A helical minibinder against a HAT dimerisation domain protein

The target is a HAT C-terminal dimerisation domain-containing protein from Brassicaceae, possibly a single domain of it: MEDDFIDPRKPRKKTNITNLHHYQVNCFYTVLDMELQEFNGRFNEVNSELLVCRSALSPTASFCEFDKEKLLRLAKFYPEDFSVMECISLKQQLDIYIDNVRGDERFADLKHLGDLSRLMVETKKHLSQPLVYRLLKLSLT

The starting binder has 69 residues: NPAEPKFKEAARKEEMARRMTIRAFKNGNSTLFRTYRGFFYNWRSVRMRYAMGMKIVERIEAEEERLHH

Predicted complex (target, then binder):
Amino acid sequence: MEDDFIDPRKPRKKTNITNLHHYQVNCFYTVLDMELQEFNGRFNEVNSELLVCRSALSPTASFCEFDKEKLLRLAKFYPEDFSVMECISLKQQLDIYIDNVRGDERFADLKHLGDLSRLMVETKKHLSQPLVYRLLKLSLT
Amino acid sequence: NPAEPKFKEAARKEEMARRMTIRAFKNGNSTLFRTYRGFFYNWRSVRMRYAMGMKIVERIEAEEERLHH
């Protein structure tokens, strides 16, 4: 009569109401945990896309990471700075830009976007390829 | 409370998204503004629901203590 399962003098370890509330809270937290993971994943995808697209501006190793399509995608993250017509023009400027800087010894040993930006101004390439320079400046902020 | 670390994580990410939203607005970047604003509201919703769950657990535990004392 005095064992823990049927002893009326001991408090019940849990009531049916308490067990239901713990179950409801655990299900509630399970849904929230799934949502947290989903939003983390989506956020990382956006940041990875920006990082990958920005890397295509790098002057490192004679612009070895240059990728026109990534830079066109990057420009679409700045719709207030690039109209539809300017994106079309940017495509043409990028073709001219990459051949120009790869053929210019002054750009051969750059490693950082800041140095690239300064050298474009010094050599007046910011006037020749203004949309490329605009994209570079936006990427530095 | 075992939800507290996740509540704090959601709050931290909510604040980060808020700052990124403001930066996108100042830069005039409507695409990133809408994207980061979406993350801000998503993180805020998660934070608020963790906070609600923590209050519910506190009530359950207080009722358990009252019934056993």

The site is largely helical. Target Tyr29, Leu32, Leu36, Phe39, Phe43 and Val46 form a hydrophobic strip, bordered by the polar Asp33, Asn40 and Asn47, and the segment from Lys76 to Glu80 lies near one end. The binder lays its second helix along the strip, with further contacts from its first. All structures and outcomes here are computed predictions, not assay results. Each mutant is built on, and compared with, the best design so far, called the reference.

The first mutant combines G28I and N42S. Binder Gly28 lies in the loop between the helices without a lasting target contact, while Asn42, in the second helix, rests on target Phe39. The pair is predicted to diminish binding greatly, and the binder can no longer be placed reliably. The loop may need glycine's flexibility, though either replacement could be responsible.

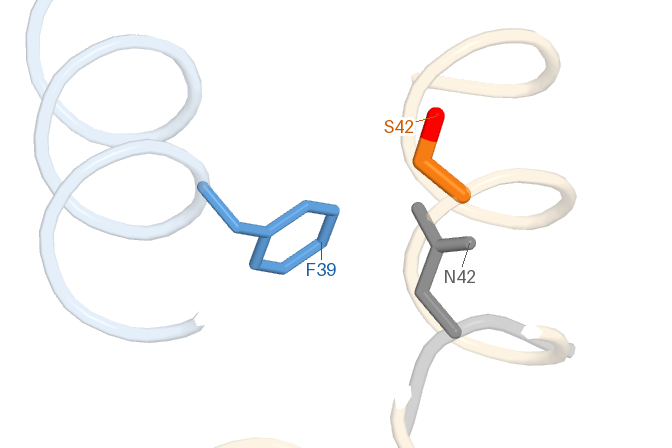
N42S beside target Phe39, with the old side chain in gray, the new in orange and target residues in blue. Dashes in these pictures mark polar contacts in a single prediction; the discussion ignores those that don't recur across predictions.

A3V alters a first-helix alanine lying against target Tyr29, and T31D a second-helix threonine that grazes target Pro79. Predicted binding falls sharply. Binder Val3 keeps its contact, Asp31 finds no steady partner, and binder Arg23 comes close to target Arg54. Repulsion between the arginines may contribute.

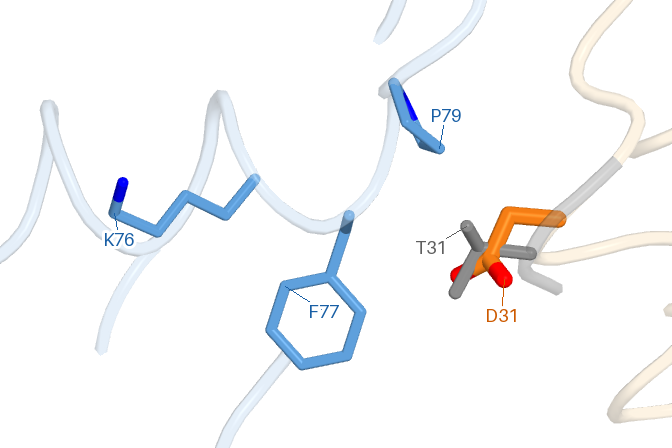
T31D with target Lys76, Phe77 and Pro79.

Y50L and H68D both fall in the second helix. Binder Tyr50 lies against target Tyr29 and Leu32 and hydrogen bonds to Asp33, whereas binder His68 has no regular partner. This mutant is predicted to diminish binding. Of the tyrosine's contacts, Leu50 retains only target Leu32, and binder Lys6 stops packing against target Asp33. These losses seem to outweigh a new salt bridge from binder Asp68 to target Lys14.

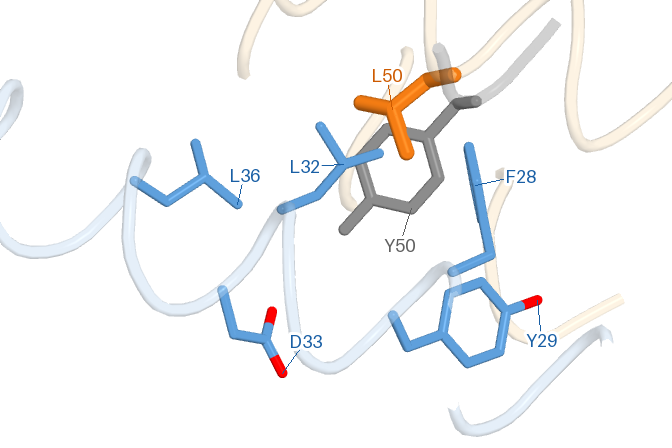
Y50L among target Phe28, Tyr29, Leu32, Asp33 and Leu36.

F39I replaces a second-helix ring that sits against target Arg42, Phe43 and Val46. On its own, it is predicted to diminish binding severely, leaving no dependable pose. A shorter, branched side chain probably cannot cover the same surface, so hydrophobicity alone appears insufficient.

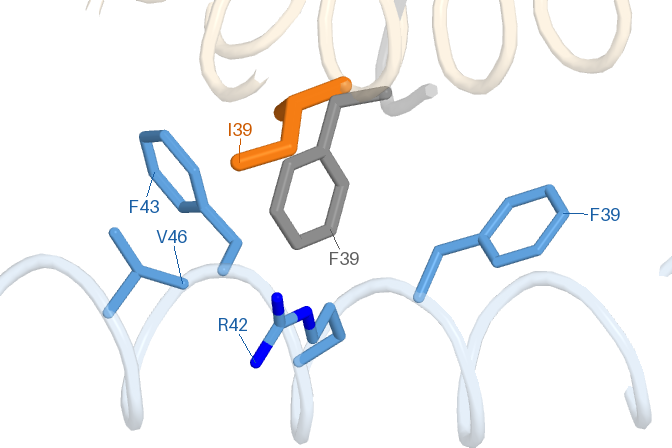
Binder F39I with target Phe39, Arg42, Phe43 and Val46.

L32K puts a charge near the start of the second helix, where binder Leu32 meets target Leu50. The predicted loss of binding is large, although the lysine forms a salt bridge with target Glu49 and touches Phe77. An ion pair may be poor compensation for drawing a charge out of water into hydrophobic surroundings.

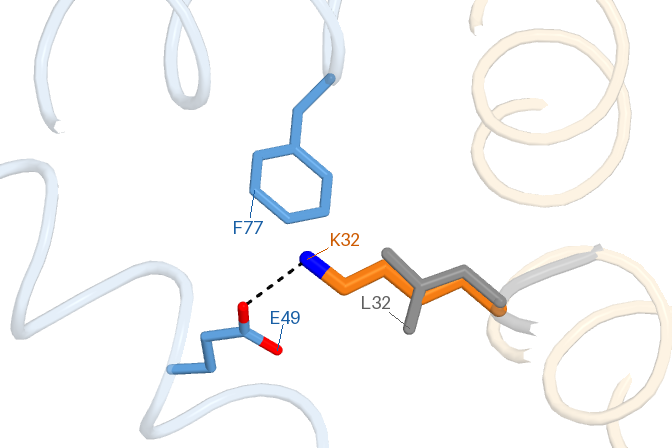
L32K with target Glu49 and Phe77, the old binder overlaid on the new pose.

Y36W enlarges a second-helix ring resting on target Phe43, and N42G removes the side chain touching target Phe39. Together they are predicted to diminish binding. Binder Trp36 reaches target Val46 and Leu50 as well as Phe43, while binder Gly42 hardly meets target Phe39. Broader contact need not mean a better fit, but this mutant cannot separate the bulky ring from the glycine.

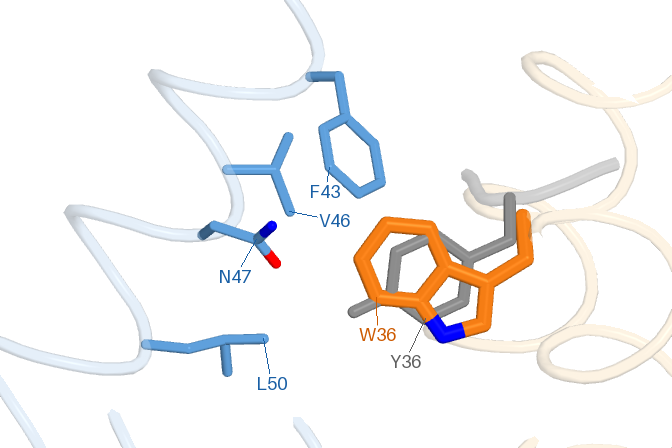
Y36W with target Phe43, Val46, Asn47 and Leu50.

Another mutant pairs E9I with Y36E. Binder Glu9, in the first helix, touches target Leu36 and hydrogen bonds to Asn40, and binder Tyr36 leans on target Phe43. Modelled binding is greatly diminished, and no trustworthy pose emerges. Exchanging a ring for a carboxylate beside the hydrophobic strip is a plausible cause, as is removing Glu9's hydrogen bond.

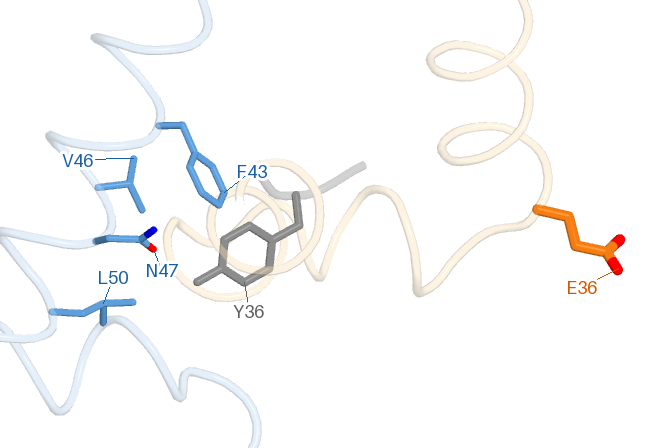
Y36E overlaid on the earlier design's pose, with target Phe43, Val46, Asn47 and Leu50.

M16E changes a first-helix methionine touching target Phe43, and W43Y a second-helix tryptophan lying across target Leu36, Phe39 and Asn40. The combination is predicted to boost binding and becomes the reference. Binder Tyr43 keeps those partners, adds target Phe43, and hydrogen bonds to target Asn40 and the backbone of Phe39 and Asn40. Binder Glu16 and now Ala17 touch target Phe43, while binder Lys13 loses its hydrogen bond to target Asn40. The tyrosine's blend of packing and polar bonding is the likely benefit, although neither replacement is tested alone.

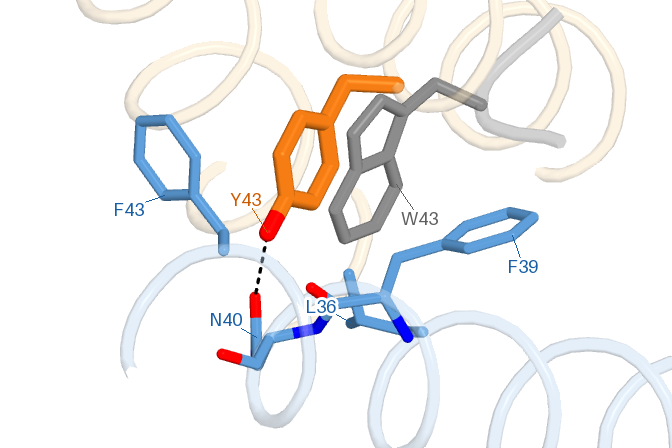
W43Y among target Leu36, Phe39, Asn40 and Phe43.

On this background, F39Y adds a hydroxyl to the ring against target Arg42, Phe43 and Val46. With it, E64F replaces a glutamate late in the second helix that touches target Thr18 and hydrogen bonds to His22. Binding is predicted to diminish. Binder Tyr39 keeps the ring's partners, but Phe64 only brushes target Thr18, and binder Thr31 loses a contact with target Tyr78. The missing bond to His22 may account for part of the decline.

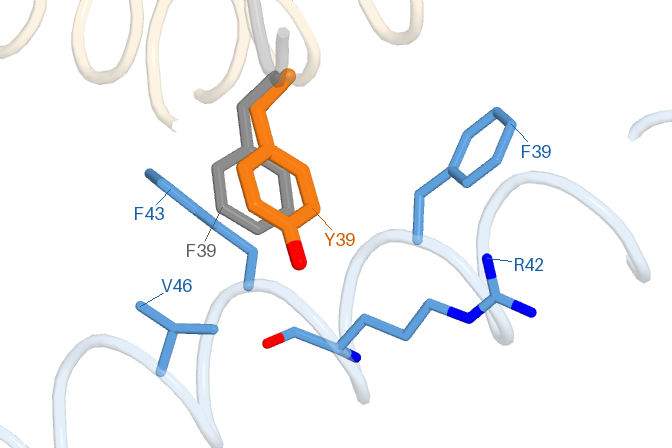
Binder F39Y with target Phe39, Arg42, Phe43 and Val46.

T31K and R49A lie well apart on the second helix. Binder Thr31 touches target Tyr78, while binder Arg49 lies against target Phe28 and Leu32 and forms a salt bridge with Glu35. The pair is predicted to boost binding, and both replacements are carried forward. Binder Lys31 hydrogen bonds to the backbone of target Lys76 and rests on Pro79, and binder Ala49 retains target Leu32. Binder Asn29 gains a hydrogen bond to the backbone of target Phe77, binder Ser30 gains one to target Glu80, and binder Leu32 reaches target Phe77. Better seating at this end may outweigh the lost salt bridges, both Arg49's and one from binder Arg34 to target Glu80.

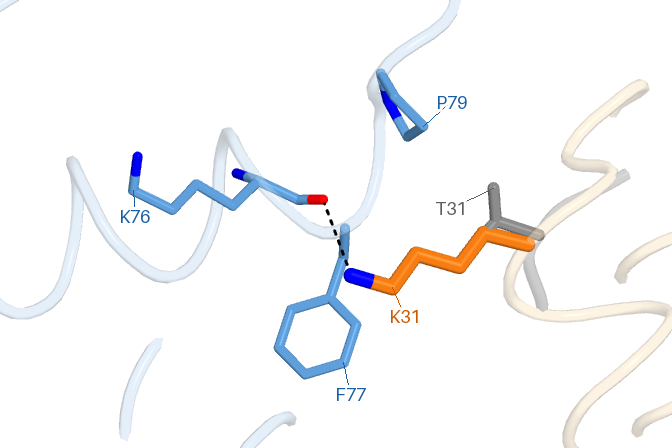
T31K with target Lys76, Phe77 and Pro79, the old binder overlaid on the new pose.

N1S changes the binder's first residue, which skims target Tyr29, and L32M the leucine now touching target Leu50 and Phe77. Diminished binding is predicted. Binder Ser1 has no steady contact, and Met32 keeps target Phe77 but loses Leu50, although binder Asn29 picks up target Tyr78. Leucine's branched shape may be better at spanning both partners.

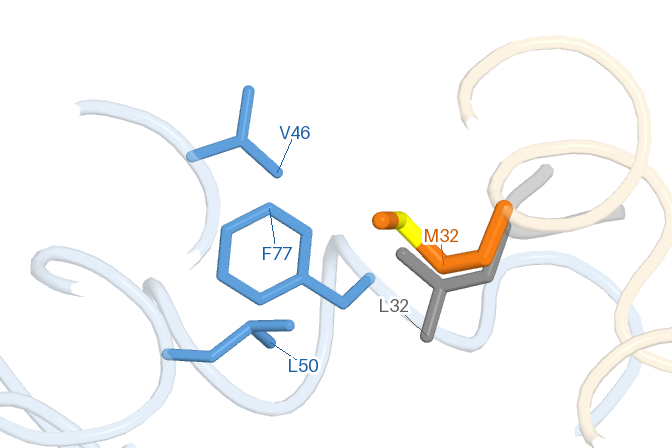
L32M with target Val46, Leu50 and Phe77.

N42G returns alongside Y50F. Binder Asn42 rests on target Phe39, and binder Tyr50 now touches target Tyr29, Leu32 and Leu36 while hydrogen bonding to the side chain and backbone of Asp33. Predicted binding is essentially unchanged, so the reference stays. Binder Phe50 keeps target Tyr29 and Leu32, binder Gly42 grazes target Phe39, and binder Glu9 regains target Leu36. The ring at position 50 seems to matter more than its hydroxyl. The tolerance of Gly42 also points toward the tryptophan as the earlier difficulty in Y36W with N42G.

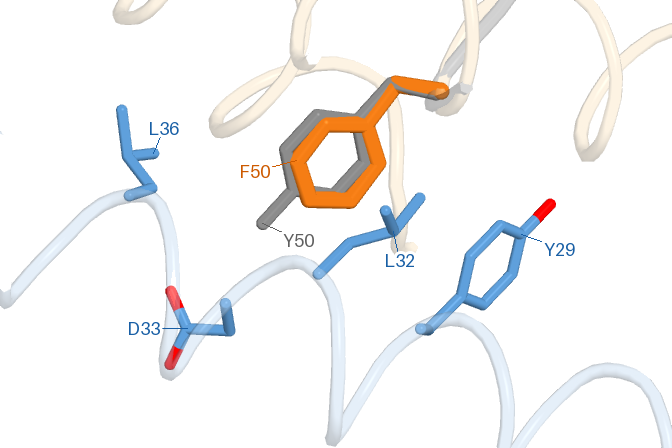
Y50F among target Tyr29, Leu32, Asp33 and Leu36.

Y36Q is combined with A49S. In the reference, binder Tyr36 both touches target Phe43 and hydrogen bonds to Asn47, and binder Ala49 meets target Leu32. The mutant is predicted to diminish binding steeply. Ser49 preserves its contact and Gln36 the hydrogen bond, but binder positions 36 and 17 both leave target Phe43. Binder Asn29 and Lys31 also lose their bonds to the target backbone, while Met20 gains target Asn47. A polar group apparently cannot stand in for the ring.

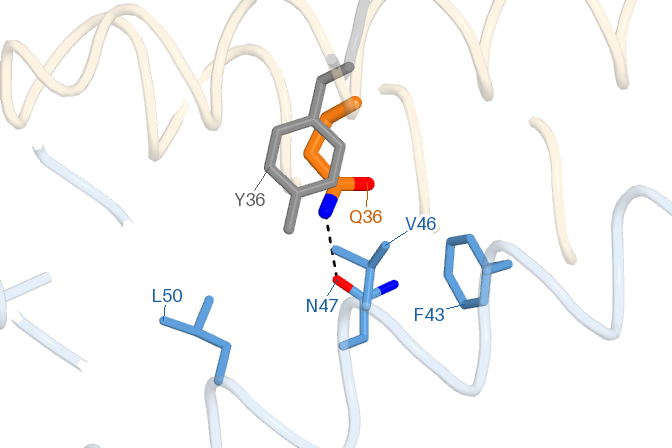
Y36Q with target Phe43, Val46, Asn47 and Leu50.

N27I, at a first-helix residue in faint contact with target Thr141, accompanies F39Y, at the ring against target Arg42, Phe43 and Val46. Predicted binding declines. Binder Ile27 only skims target Tyr78 and Thr141. Binder Tyr39 keeps its packing and adds a hydrogen bond to the backbone of target Arg42, but binder Leu32 loses target Leu50. Both mutants carrying F39Y fare worse, suggesting that the hydroxyl is unwelcome, though neither isolates it.

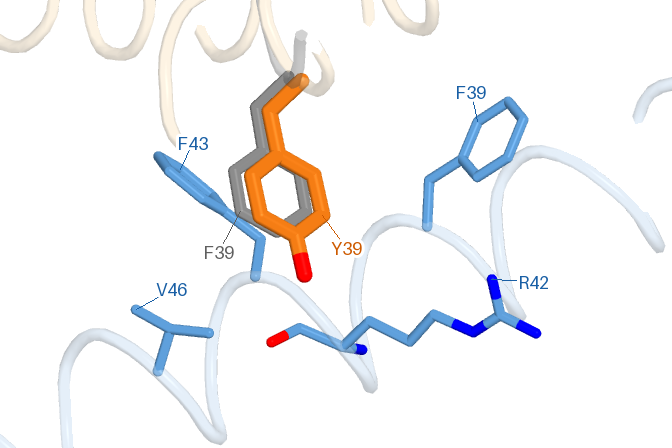
Binder F39Y beside target Phe39, Arg42, Phe43 and Val46.

A17E places a charge where the first helix touches target Phe43, and Y50A removes the ring that engages target Tyr29, Leu32, Asp33 and Leu36. A large drop in binding is predicted. Binder Ala50 scarcely reaches target Leu32. Binder Glu17 still touches target Phe43, but binder Lys13 and Glu16 no longer do, and Tyr36 loses its bond to target Asn47. New contacts from binder Pro2 and Lys6 to target Tyr29 do not compensate. Both the missing ring and crowding by Glu17 may contribute.

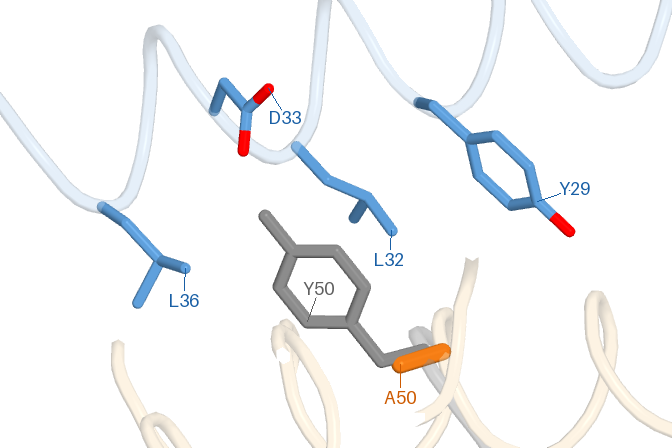
Y50A among target Tyr29, Leu32, Asp33 and Leu36.

E16K reverses the charge of a first-helix residue lying against target Phe43. Binding is predicted to stay about the same, and the reference keeps Glu16. The lysine touches the same ring, and binder Lys13 recovers its hydrogen bond to target Asn40. This contact probably relies on the aliphatic stem that both side chains share.

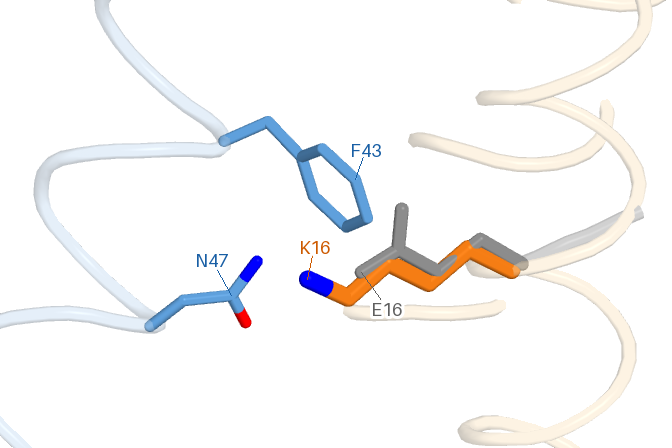
E16K with target Phe43 and Asn47.

Y36F removes only the hydroxyl from the binder tyrosine that touches target Phe43 and hydrogen bonds to Asn47. It is predicted to diminish binding. The ring still meets target Phe43 and adds Val46, and binder Met20 gains target Phe43 and Asn47, but the hydrogen bond is gone. Taken with the tryptophan, glutamate and glutamine mutants, this suggests that position 36 needs both a ring and a well-placed polar tip.

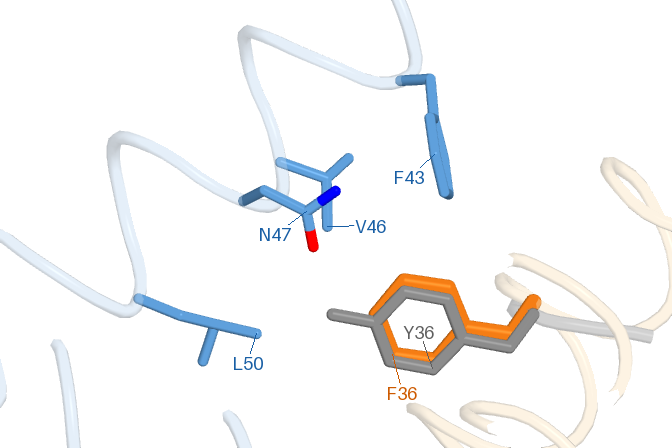
Y36F with target Phe43, Val46, Asn47 and Leu50.

T35I replaces a second-helix threonine resting on target Val46. This single replacement is predicted to boost binding and joins the reference. The isoleucine keeps that contact, and binder Lys31 now also lies against target Phe77. Isoleucine preserves threonine's branching while exchanging the hydroxyl for hydrocarbon, which probably suits the nonpolar valine better.

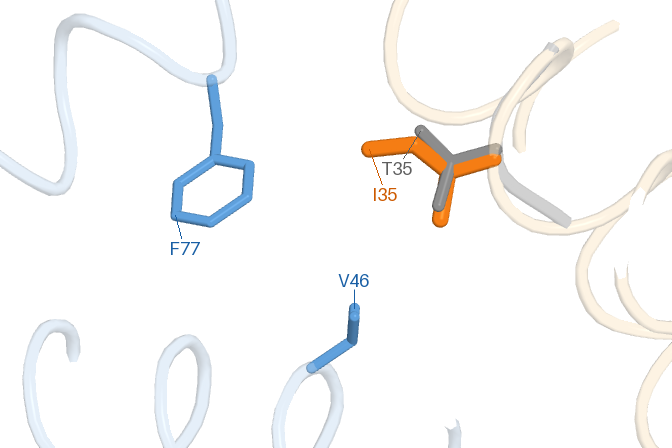
T35I with target Val46 and Phe77.

N29L changes the binder loop asparagine that hydrogen bonds to the backbone of target Phe77, and I60V shortens a second-helix residue touching target His21 and His22. The pair is predicted to diminish binding greatly, with no reliable placement of the binder. Leucine's side chain cannot form that hydrogen bond, and valine offers less packing surface, so either may be at fault.

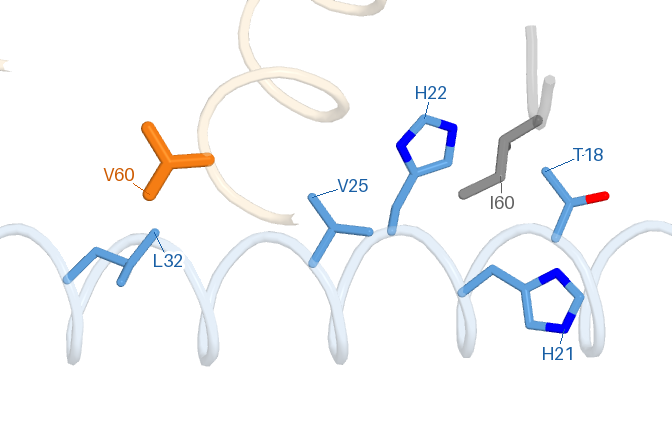
I60V overlaid on the earlier design's pose, with target Thr18, His21, His22, Val25 and Leu32.

The best design overall carries M16E, T31K, T35I, W43Y and R49A. Its interface is modelled with confidence, and it is predicted to bind far better than the starting binder. Its sequence is: NPAEPKFKEAARKEEEARRMTIRAFKNGNSKLFRIYRGFFYNYRSVRMAYAMGMKIVERIEAEEERLHH

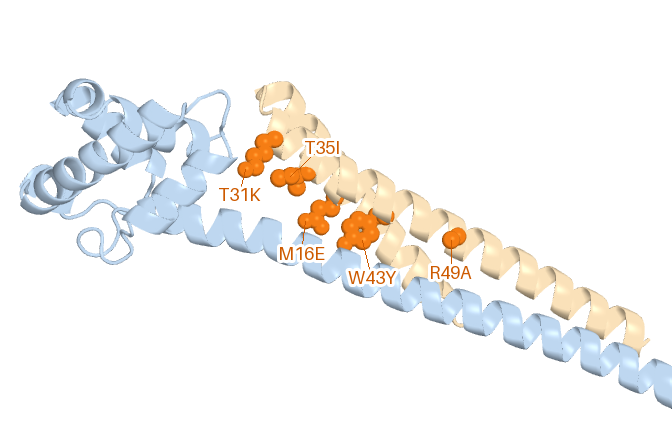
The whole final complex, with the target in pale blue, the binder in pale orange and side chains that differ from the start as orange spheres.

For this target, the predictions favor a row of aromatic residues along the binder's second helix. Tyrosine suits binder positions 36 and 43, where it can pack on the hydrophobic strip while hydrogen bonding to target Asn47 and Asn40, respectively. Phenylalanine suits binder position 39, and either ring appears to serve at 50, against target Tyr29 and Leu32. Branched hydrophobic residues are favored early in the helix, leucine at 32 and isoleucine at 35. Beside them, binder Asn29, Ser30 and Lys31 supply hydrogen bonds to the target segment from Lys76 to Glu80, in a design that also has alanine at 49. Binder position 16 accepts either charge, and 42 seems able to do without its side chain.

The predictions disfavor trading the rings at 36, 39 or 50 for smaller side chains, removing the hydroxyl at 36, and placing lysine at 32. On the less certain evidence of paired replacements, they also argue against tryptophan at 36, tyrosine at 39, acidic residues at 17 or 31, and bulky hydrophobic residues in the loop at 28 and 29. A new salt bridge is not expected to repay the loss of well-fitted hydrophobic packing.